# Lab notebook: a minibinder against a bacterial HD domain-containing protein

A tyrosine sits partway along a helix of the target site, with an aromatic ring that can pack and a hydroxyl that can hydrogen bond. The target is an HD domain-containing protein from Bacteria, from a family named for its conserved histidine and aspartate residues.

Target sequence: MELKDQYFHSLLKYTKALSVALGFRDLLTHLHSKRVMGLSVQIGKHFGLSNNEINILKIAAEFHDIGKIGIPDHILLKSSAFDEDEWSIMKQHSEIGEKILASAEVKGAQHVALIVRHHHEYYNGLGYPDKLAGKNIPVCARIISIADSYDAMAETRSYSRRRAHSEIMDILHQESGTKHDPELIAVFSEIIETSQYKAGHFNPV

That tyrosine is Tyr14. Around it on the target lie greasy residues (Leu11, Ala17, Leu18, Ala21, Phe24), charged ones (Lys13, Arg25, Asp73), and a second patch from Lys99 to Ala102. A good partner therefore has to combine greasy packing with well-placed polar groups.

The binder is a 75-residue minibinder. Its starting design had no predicted placement on the target that could be trusted.

Starting design: MKEIEKIFKELKKLVEKNPEAQEVYEKLEEAFQEFKKLARALSPDSEGDRRFLRTLKAPLLEAIQALVRYVRRRR

Structure prediction before any mutation:
């Protein structure tokens, strides 16, 4: 028990320290993870997740991109759009993140690892890595998927432009029932308009 | 282990005049210290433990090499 606790704490400290250093490689990744965590918790609370589920969601959302530590610099830091081969490598971050977290062999870490693995699954089964569909996708992964998509579109990326809030919402509504769980999109639509994480909120110039 | 420690000794000298690099260096050193704790806690006979260490070691080395390239390019 005590050794396993030290092991898990060391893994979390390792991943946090490396995640901060990874910000040197991809300056937006750390801030992105924090915003995704905050927004995911807002969705989860409004949806009615239990306190235990919220605690798991917090950790999974914060570390959902930790697998990027395993992506080569020339792909991670590329300023232009990915080709098909590069995209295939980038997709591996979900499985790499799962492997990092699952290796701790503690119950909470296994649950978090599964959520991290599946946060890019599509509600219609066309996502990755396992092509899970519908409610076979963990609810926390479905929540993170929405928050991740919103934040990625709201922020400048090396290969894509920042989008306005109304444009992002149009895209998310079009993706309801395909990429995203329609029930969770409805919840997100209710909370985002007053959220501190709304696009343009903290830059009113 | 010894290879990474040598790299950190050299990096410490290289980052002395670059505050941004010093911050990244400190975080990488923290990550390395935690990696060493994990390595000491694991069984060399376990394939799962060896795979876990490989999974963690590779990105740590990539991040270290990225810092080396950054510092040398600036100087």
């Amino acid at each position: 028990m005590e050794l396993k606790d030290q092991y898990f704490h060391s893994l979390l400290k390792y991943t946090k320290a490396l995640s901060v250093a990874l910000g040197f490689r991809d300056l937006l990744t750390h801030l992105h993870s924090k915003r995704v965590m905050g927004l995911s918790v807002q969705i989860g609370k409004h949806f009615g997740l239990s306190n235990n589920e919220i605690n798991i969601l917090k950790i999974a959302a914060e570390f959902h991109d930790i697998g990027k530590i395993g992506i080569p610099d020339h792909i991670l830091l590329k300023s232009s759009a990915f080709d098909e081969d590069e995209w295939s490598i980038m997709k591996q971050h979900s499985e790499i993140g799962e492997k990092i977290l699952a290796s701790a062999e503690v119950k909470g870490a296994q649950h978090v690892a599964l959520i991290v693995r599946h946060h890019h699954e599509y509600y219609n089964g066309l996502g990755y890595p396992d092509k899970l569909a519908g409610k076979n996708i963990p609810v926390c992964a479905r929540i993170i998927s929405i928050a991740d998509s919103y934040d990625a579109m709201a922020e400048t990326r090396s290969y894509s432009r920042r989008r306005a809030h109304s444009e992002i919402m149009d895209i998310l509504h079009q993706e309801s029932g395909t990429k995203h769980d329609p029930e969770l999109i409805a919840v997100f639509s209710e909370i985002i308009e007053t959220s501190q994480y709304k696009a343009g909120h903290f830059n009113p110039v | 282990m010894k290879e990474i420690e040598k790299i950190f000794k050299e990096l410490k000298k290289l980052v002395e005049k670059n505050p941004e690099a010093q911050e990244v260096y400190e975080k990488l050193e923290e990550a390395f210290q935690e990696f060493k704790k994990l390595a000491r806690a694991l069984s060399p006979d376990s394939e799962g433990d060896r795979r876990f260490l490989r999974t963690l070691k590779a990105p740590l080395l990539e991040a270290i090499q990225a810092l080396v390239r950054y510092v040398r390019r600036r100087r």

All structures and binding outcomes here are computed estimates, and only experiments could confirm them. Each step changed the best design so far, which at first was the starting design.

## Step 1: P59L

The P59L variant showed essentially unchanged predicted binding to the target. Position 59 is in the binder's helix 3. The proline had no reliably modelled contacts, whereas the new leucine was modelled against the target's Leu18, Ile69 and Ile100. Leucine is a natural match for such greasy neighbors, yet the added contacts brought no predicted gain, and the contacts don't explain why. The starting design stayed the best, with Pro59 in place.

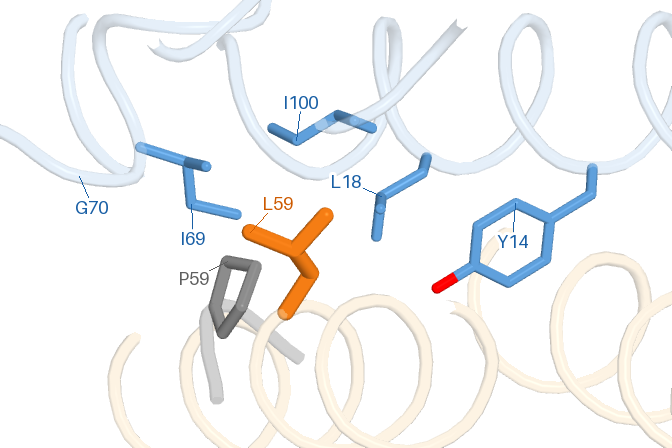
Close-up of P59L, with the old side chain gray, the new one orange, and the target's residues, including Leu18, Ile69 and Ile100, blue. Throughout, dashed lines are the polar contacts of just the one model drawn; the text follows the consensus of the predictions, so the two can differ.

## Step 2: L38S + A66L + Y70R

Mutation: L38S + A66L + Y70R | binding call: predicted to be weakened relative to the best design so far. Position 38 is in the binder's helix 2, and positions 66 and 70 are in helix 3. No trustworthy contacts were modelled before or after, so the structure cannot say which mutation mattered. Two of the three replaced a largely greasy side chain with a polar or charged one, which may have cost packing. None was carried forward.

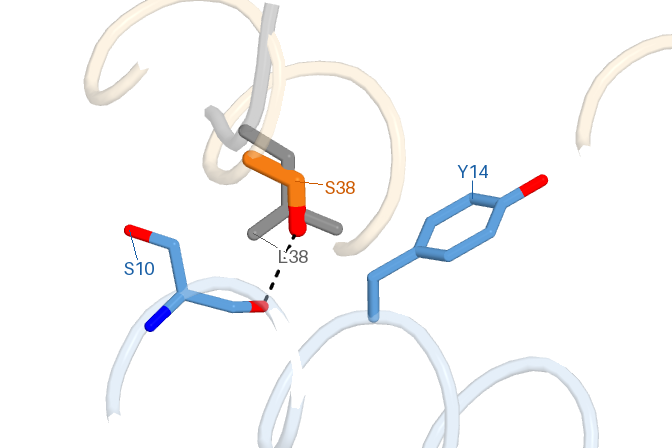
Close-up of L38S, with the old binder laid onto the new pose and the target's Ser10 and Tyr14 drawn.

## Step 3: P59T + L60R + L67R

Applied to this binder, P59T + L60R + L67R is predicted to be detrimental to binding the target. All three positions are in the binder's helix 3. The mutations removed a proline and two leucines and added two positive charges. Again neither version had a dependable pose, so no contact can be blamed. Losing two greasy side chains at once is a plausible cause, but the mutations were not separated. The starting design remained the best.

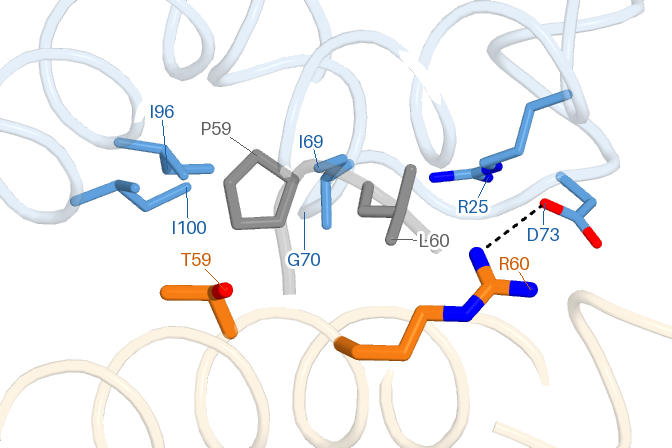
Close-up of P59T and L60R, with the old binder laid onto the new pose and target residues including Arg25, Ile69, Asp73 and Ile100 drawn.

## Step 4: E20R

E20R vs. the best design so far: predicted to be stronger. Position 20 is in the binder's helix 2, and the mutation swapped a negative side chain for a positive one. Glu20 had no reliably placed contact, and Arg20 showed no lasting contact with the target either. The contacts therefore leave the gain unexplained, though the reversed charge may matter at longer range. E20R was carried forward.

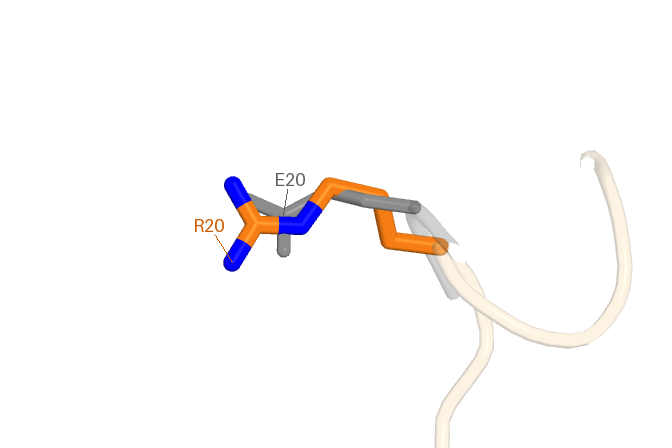
Close-up of E20R, with no target residue close enough to be drawn.

## Step 5: F52Y

Applied to the best design so far, F52Y is predicted to favor binding by a large margin. In the binder's helix 3, Phe52 had packed against the target's Tyr7, Ile100 and Ser103. Tyr52 instead packed against Ala102, and its side chain hydrogen bonded to the backbone of the target's Ile100. The added hydroxyl probably helped, since phenylalanine cannot make that bond. Elsewhere, the binder's Leu38 gained contact with Tyr14 and its Leu42 with Tyr7, while Leu56 lost Leu11. F52Y was carried forward.

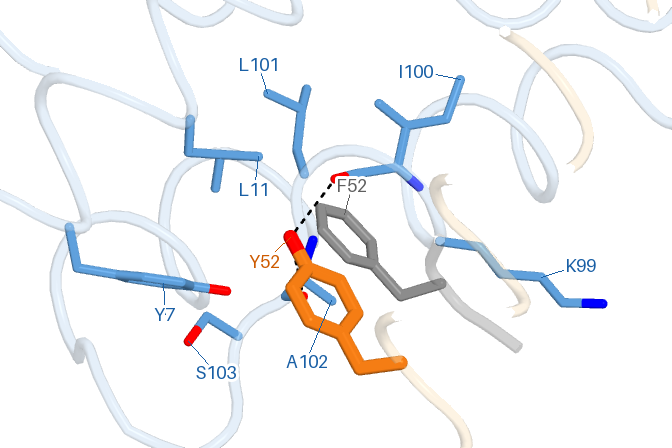
Close-up of F52Y, with target residues including Tyr7, Ile100, Ala102 and Ser103 drawn.

## Step 6: A31N + E34D + Y70F

The A31N + E34D + Y70F variant showed greatly reduced predicted binding to the target. In the best design so far, the binder's Ala31 packed against the target's Tyr14, and Tyr70 packed against Phe24. Glu34 hydrogen bonded to Ser10, formed a salt bridge with Lys13, and touched Tyr14. With all three mutations, the confident placement was gone. One possible reason is disruption of Glu34's polar contacts, but this combination cannot single out a culprit. All three were dropped.

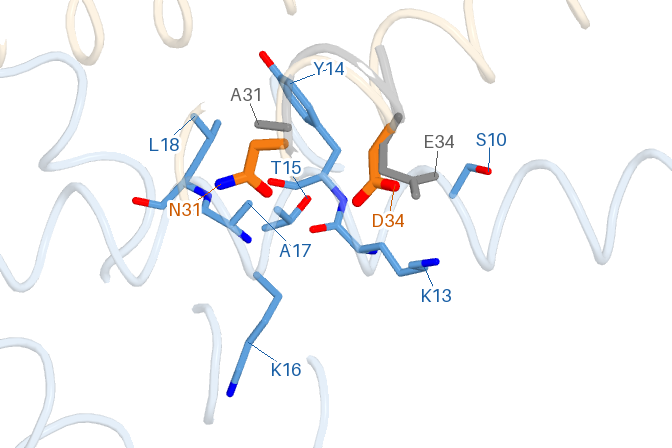
Close-up of E34D and A31N, with the variant laid onto the earlier design's pose and target residues including Ser10, Lys13 and Tyr14 drawn.

## Step 7: E34A + L38V + Y52W

Mutation: E34A + L38V + Y52W | binding call: predicted to be greatly weakened relative to the best design so far. Alanine at 34 cannot supply glutamate's charge for the target's Lys13 or its bond to Ser10. At 38, leucine had packed against Tyr7, Ser10, Leu11 and Tyr14, and valine is shorter. At 52, tryptophan replaced the tyrosine that bonded to the backbone of Ile100. The variant had no dependable pose, so the blame stays shared. The best design was unchanged.

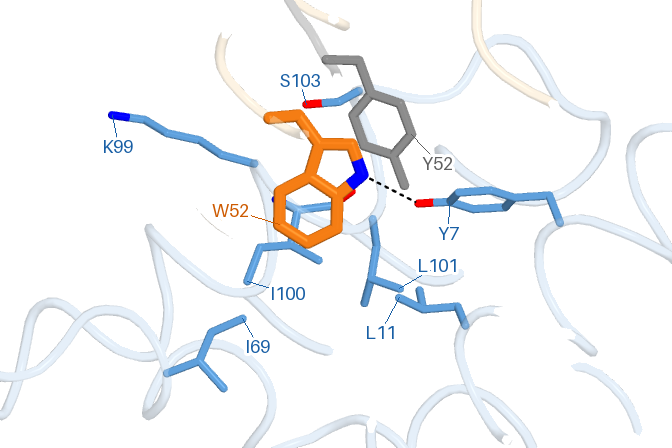
Close-up of Y52W, with target residues including Tyr7, Lys99, Ile100 and Ser103 drawn.

## Step 8: E34D

Applied to this binder, E34D is predicted to be strongly detrimental to binding the target. This time the mutation stood alone. Aspartate keeps the negative charge of glutamate but is one carbon shorter. The modelled contacts of Glu34 with the target's Ser10, Lys13 and Tyr14 were no longer seen in any reliable pose. The likely reason is reach: the charge was kept, but the length was not. Glu34 stayed.

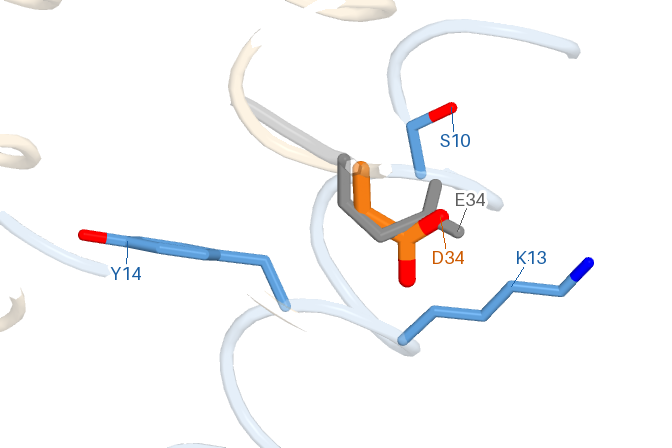
Close-up of E34D, with the target's Ser10, Lys13 and Tyr14 drawn.

## Step 9: V24L + L38I + A66I

V24L + L38I + A66I vs. the best design so far: predicted to be stronger. In the binder's helix 2, Leu24 kept valine's contacts with the target's Ala21 and Phe24 and added Val20. Ile38 kept Tyr7, Ser10 and Leu11 but lost Tyr14. In helix 3, Ala66 had made only marginal contact with Arg25, while Ile66 packed against Ala21, Phe24 and Arg25. The fuller greasy contact at 24 and 66 may explain the gain, though the mutations were not tested apart. Glu34 lost its salt bridge with Lys13 but kept its bond to Ser10. All three mutations were carried forward.

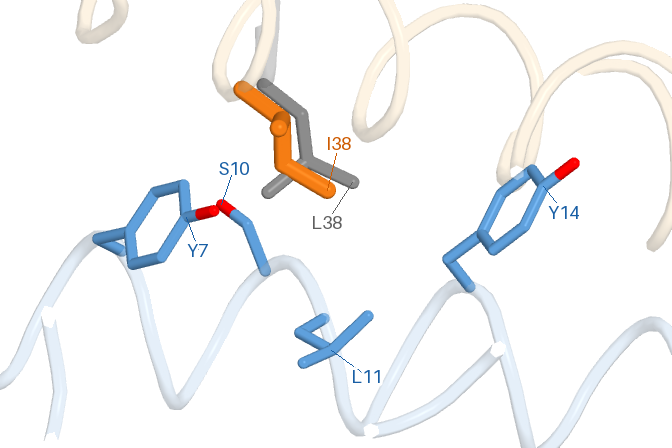
Close-up of L38I, with the target's Tyr7, Ser10, Leu11 and Tyr14 drawn.

## Step 10: F35Y + P59L + E62S

Applied to the best design so far, F35Y + P59L + E62S is predicted to disfavor binding. Tyr35, in the binder's helix 2, still packed against the target's Tyr14, as Phe35 had. In helix 3, Leu59 kept Ile100 but lost the proline's contact with Leu18, and Ser62 lost a marginal contact with Ile69. The binder's Leu56 also lost Ile100. Thinner greasy packing around Leu18 and Ile100 may have contributed. None of the three was kept.

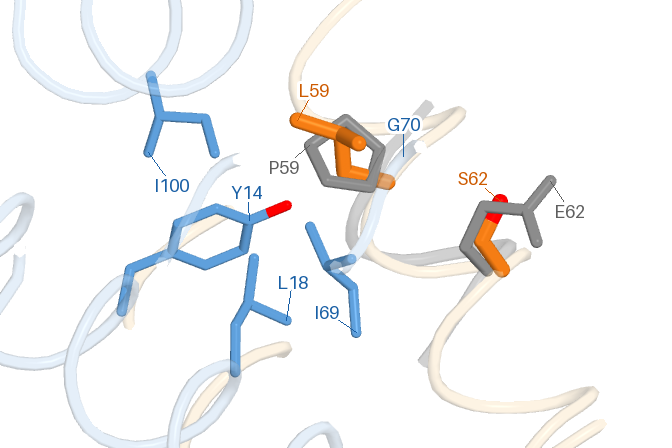
Close-up of P59L and E62S, with target residues including Leu18, Ile69 and Ile100 drawn.

## Step 11: T55V + P59L + I64A

The T55V + P59L + I64A variant showed greatly reduced predicted binding to the target. All three positions are in the binder's helix 3. Thr55 had packed against the target's Lys99, and Pro59 against Leu18 and Ile100, while Ile64 had no steady contact with the target. The variant lost its trustworthy pose. Shrinking Ile64 could have weakened packing within the binder itself, but the contacts cannot test that. The best design kept Thr55, Pro59 and Ile64.

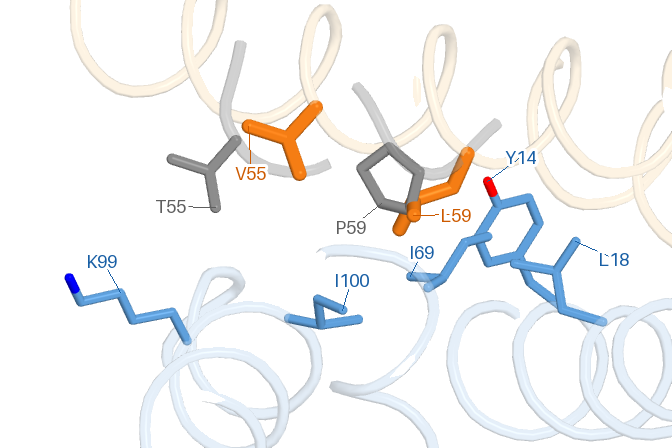
Close-up of P59L and T55V, with target residues including Leu18, Lys99 and Ile100 drawn.

## Step 12: A31L + T55V + E62S

Mutation: A31L + T55V + E62S | binding call: predicted to be weakened relative to the best design so far. Leu31 kept the target's Tyr14 and added Ala17 and Leu18. Val55 kept Lys99 and added Ser103, and Ser62 packed against Ile69. Despite these gains, the binder's Glu34 lost its hydrogen bond and packing with Ser10, and Arg20 lost Phe24. The larger leucine may have shifted the helix away from those contacts. All three mutations were dropped.

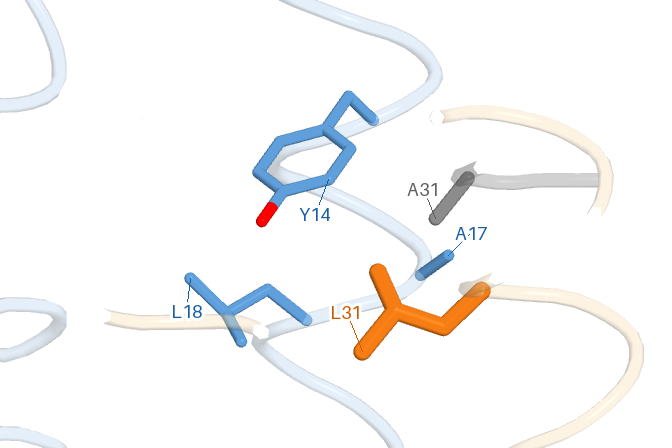
Close-up of A31L, with the target's Tyr14, Ala17 and Leu18 drawn.

## Step 13: D49R

Applied to this binder, D49R is predicted to be roughly neutral for binding the target. Neither Asp49 nor Arg49, at the binder's helix 3, held a steady contact with the target. Nearby, the binder's Arg51 gained a salt bridge with the target's Glu105, while Tyr52 lost its hydrogen bond to the backbone of Ile100. Leu42 exchanged Tyr7 for Leu3. These gains and losses may roughly cancel. Asp49 stayed.

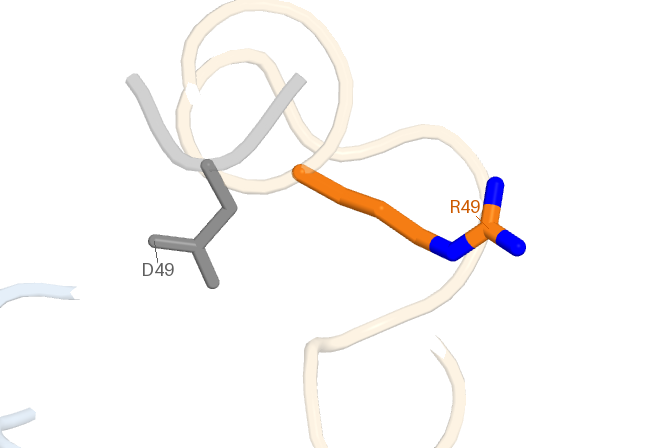
Close-up of D49R, with no target residue close enough to be drawn.

## Step 14: R20K + R69L + Y70F

R20K + R69L + Y70F vs. the best design so far: predicted to be far weaker. Lys20 and Phe70 both still packed against the target's Phe24, as the original residues had. The clear change was at 69, in the binder's helix 3. Arg69 had paired with the target's Asp73 while sitting close to the like-charged Arg25, and Leu69 held no steady contact. Loss of that salt bridge is a reasonable suspect, though not an isolated one. The original three residues stayed.

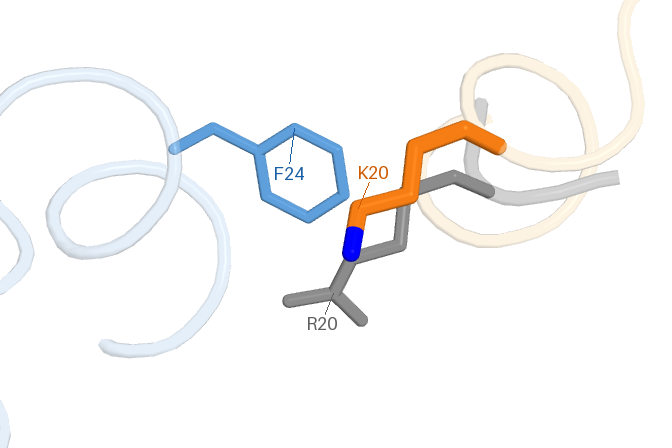
Close-up of R20K, with the target's Phe24 drawn.

## Step 15: E34L + L42A + L56G

Applied to the best design so far, E34L + L42A + L56G is predicted to disfavor binding strongly. Leucine at 34 cannot replace glutamate's hydrogen bond to the target's Ser10. Leu42, in a binder loop, had packed against Tyr7, and Leu56, in helix 3, against Tyr14 and Ile100. Alanine and glycine offer far less greasy surface, which probably hurt. No dependable pose remained, and the three effects cannot be separated. None was carried forward.

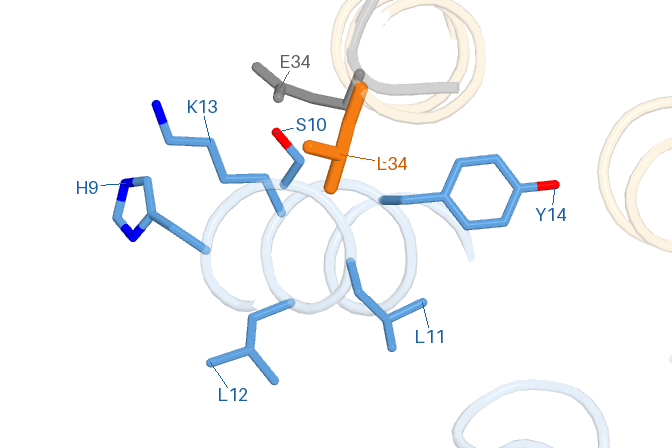
Close-up of E34L, with the variant laid onto the earlier design's pose and target residues including Ser10, Lys13 and Tyr14 drawn.

## Step 16: L56W

The L56W variant showed greatly reduced predicted binding to the target. Trp56 kept the backbone hydrogen bond to the target's Tyr14 but lost leucine's packing against Tyr14 and Ile100. The binder's Tyr52 also lost its bond to the backbone of Ile100, and Ile38 lost Leu11. Glu34 regained a salt bridge with Lys13, which did not compensate. Tryptophan is probably too bulky for the space leucine filled. Leu56 stayed.

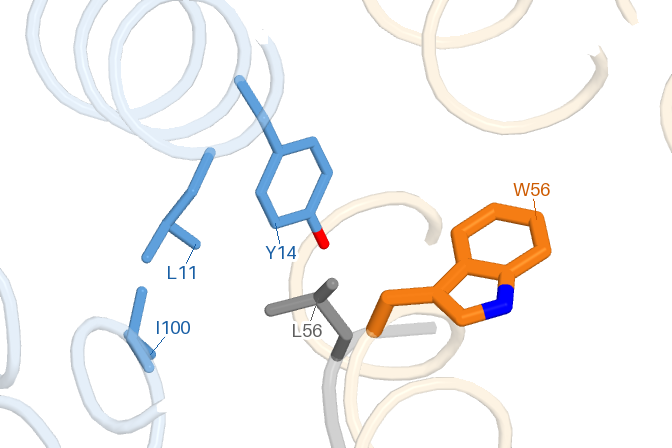
Close-up of L56W, with the target's Leu11, Tyr14 and Ile100 drawn.

## Step 17: I66M

Mutation: I66M | binding call: predicted to be greatly weakened relative to the best design so far. Ile66 had packed against the target's Ala21, Phe24 and Arg25, while Met66 kept only Arg25. The binder's Leu60 also lost its backbone hydrogen bond to Tyr14. New contacts from Lys27 to Val20 and from Ile38 to Tyr14 did not make up for this. Methionine is greasy too, so the shape of the side chain seems to matter here. Ile66 stayed.

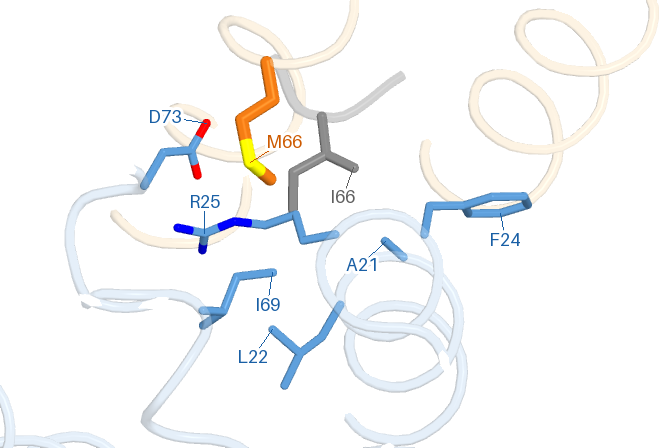
Close-up of I66M, with target residues including Ala21, Phe24, Arg25 and Asp73 drawn.

## Step 18: L24F

Applied to this binder, L24F is predicted to be detrimental to binding the target. Phe24 of the binder still packed against the target's Ala21 and Phe24 but lost Val20. Around it, the binder's Glu34 lost its packing against Ser10, and Tyr70 lost the target's Phe24. The bulkier ring may have crowded its neighbors. Leu24 stayed.

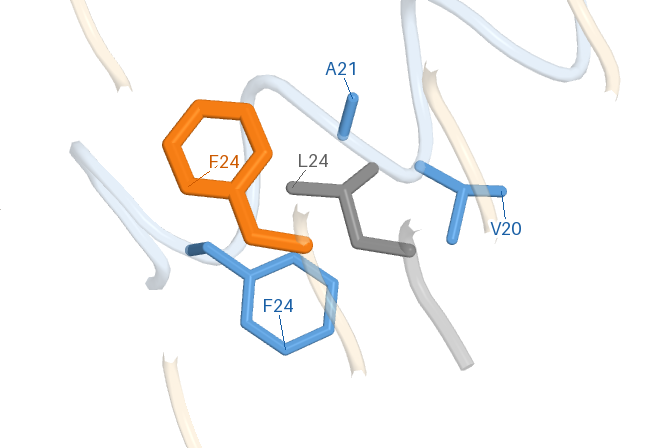
Close-up of L24F, with the target's Val20, Ala21 and Phe24 drawn.

## The final design

The overall best was the design reached at step 9, carrying E20R, F52Y, V24L, L38I and A66I. It is predicted to bind far better than the starting design, through a confidently modelled interface.

Final design: MKEIEKIFKELKKLVEKNPRAQELYEKLEEAFQEFKKIARALSPDSEGDRRYLRTLKAPLLEAIQILVRYVRRRR

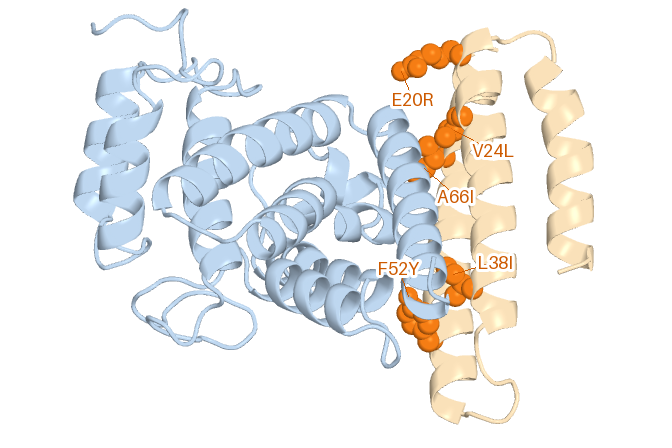
The whole final complex, with the target pale blue, the binder pale orange, and the side chains that differ from the start shown as orange spheres.

## What this target wants from a binder

The predictions favor a greasy face on two binder helices, with a few precise polar contacts. Glu34 is the clearest polar requirement: shortening it to aspartate was enough to lose the predicted interface, and alanine and leucine also appeared in failing combinations. It answers the target's Ser10 and Lys13.

At 52, tyrosine is favored over phenylalanine. Its bond to the backbone of Ile100 probably helps, although D49R lost that bond without a clear predicted penalty. Tryptophan there was tried only in a failing group.

The greasy positions call for fitted side chains, not simply larger ones. Leu56 suits Tyr14 and Ile100, and tryptophan does not. Ile66 suits Ala21 and Phe24 better than methionine, and Leu24 is favored over phenylalanine. The arrival of Leu24, Ile38 and Ile66 was a joint gain, so their separate shares are unknown.

Arginine at 20 is favored over glutamate, for reasons the contacts leave open. Arg69 is worth keeping for its pairing with Asp73, though its loss was tested only alongside other mutations. Small Ala31 and Pro59 are the safer choices: larger residues at 31 appeared only in weaker combinations, and P59L alone brought no gain. Position 49 looks tolerant.

The predictions advise against shortening Glu34, crowding positions 24 and 56, or trimming the greasy contacts to Tyr14, Phe24 and Ile100.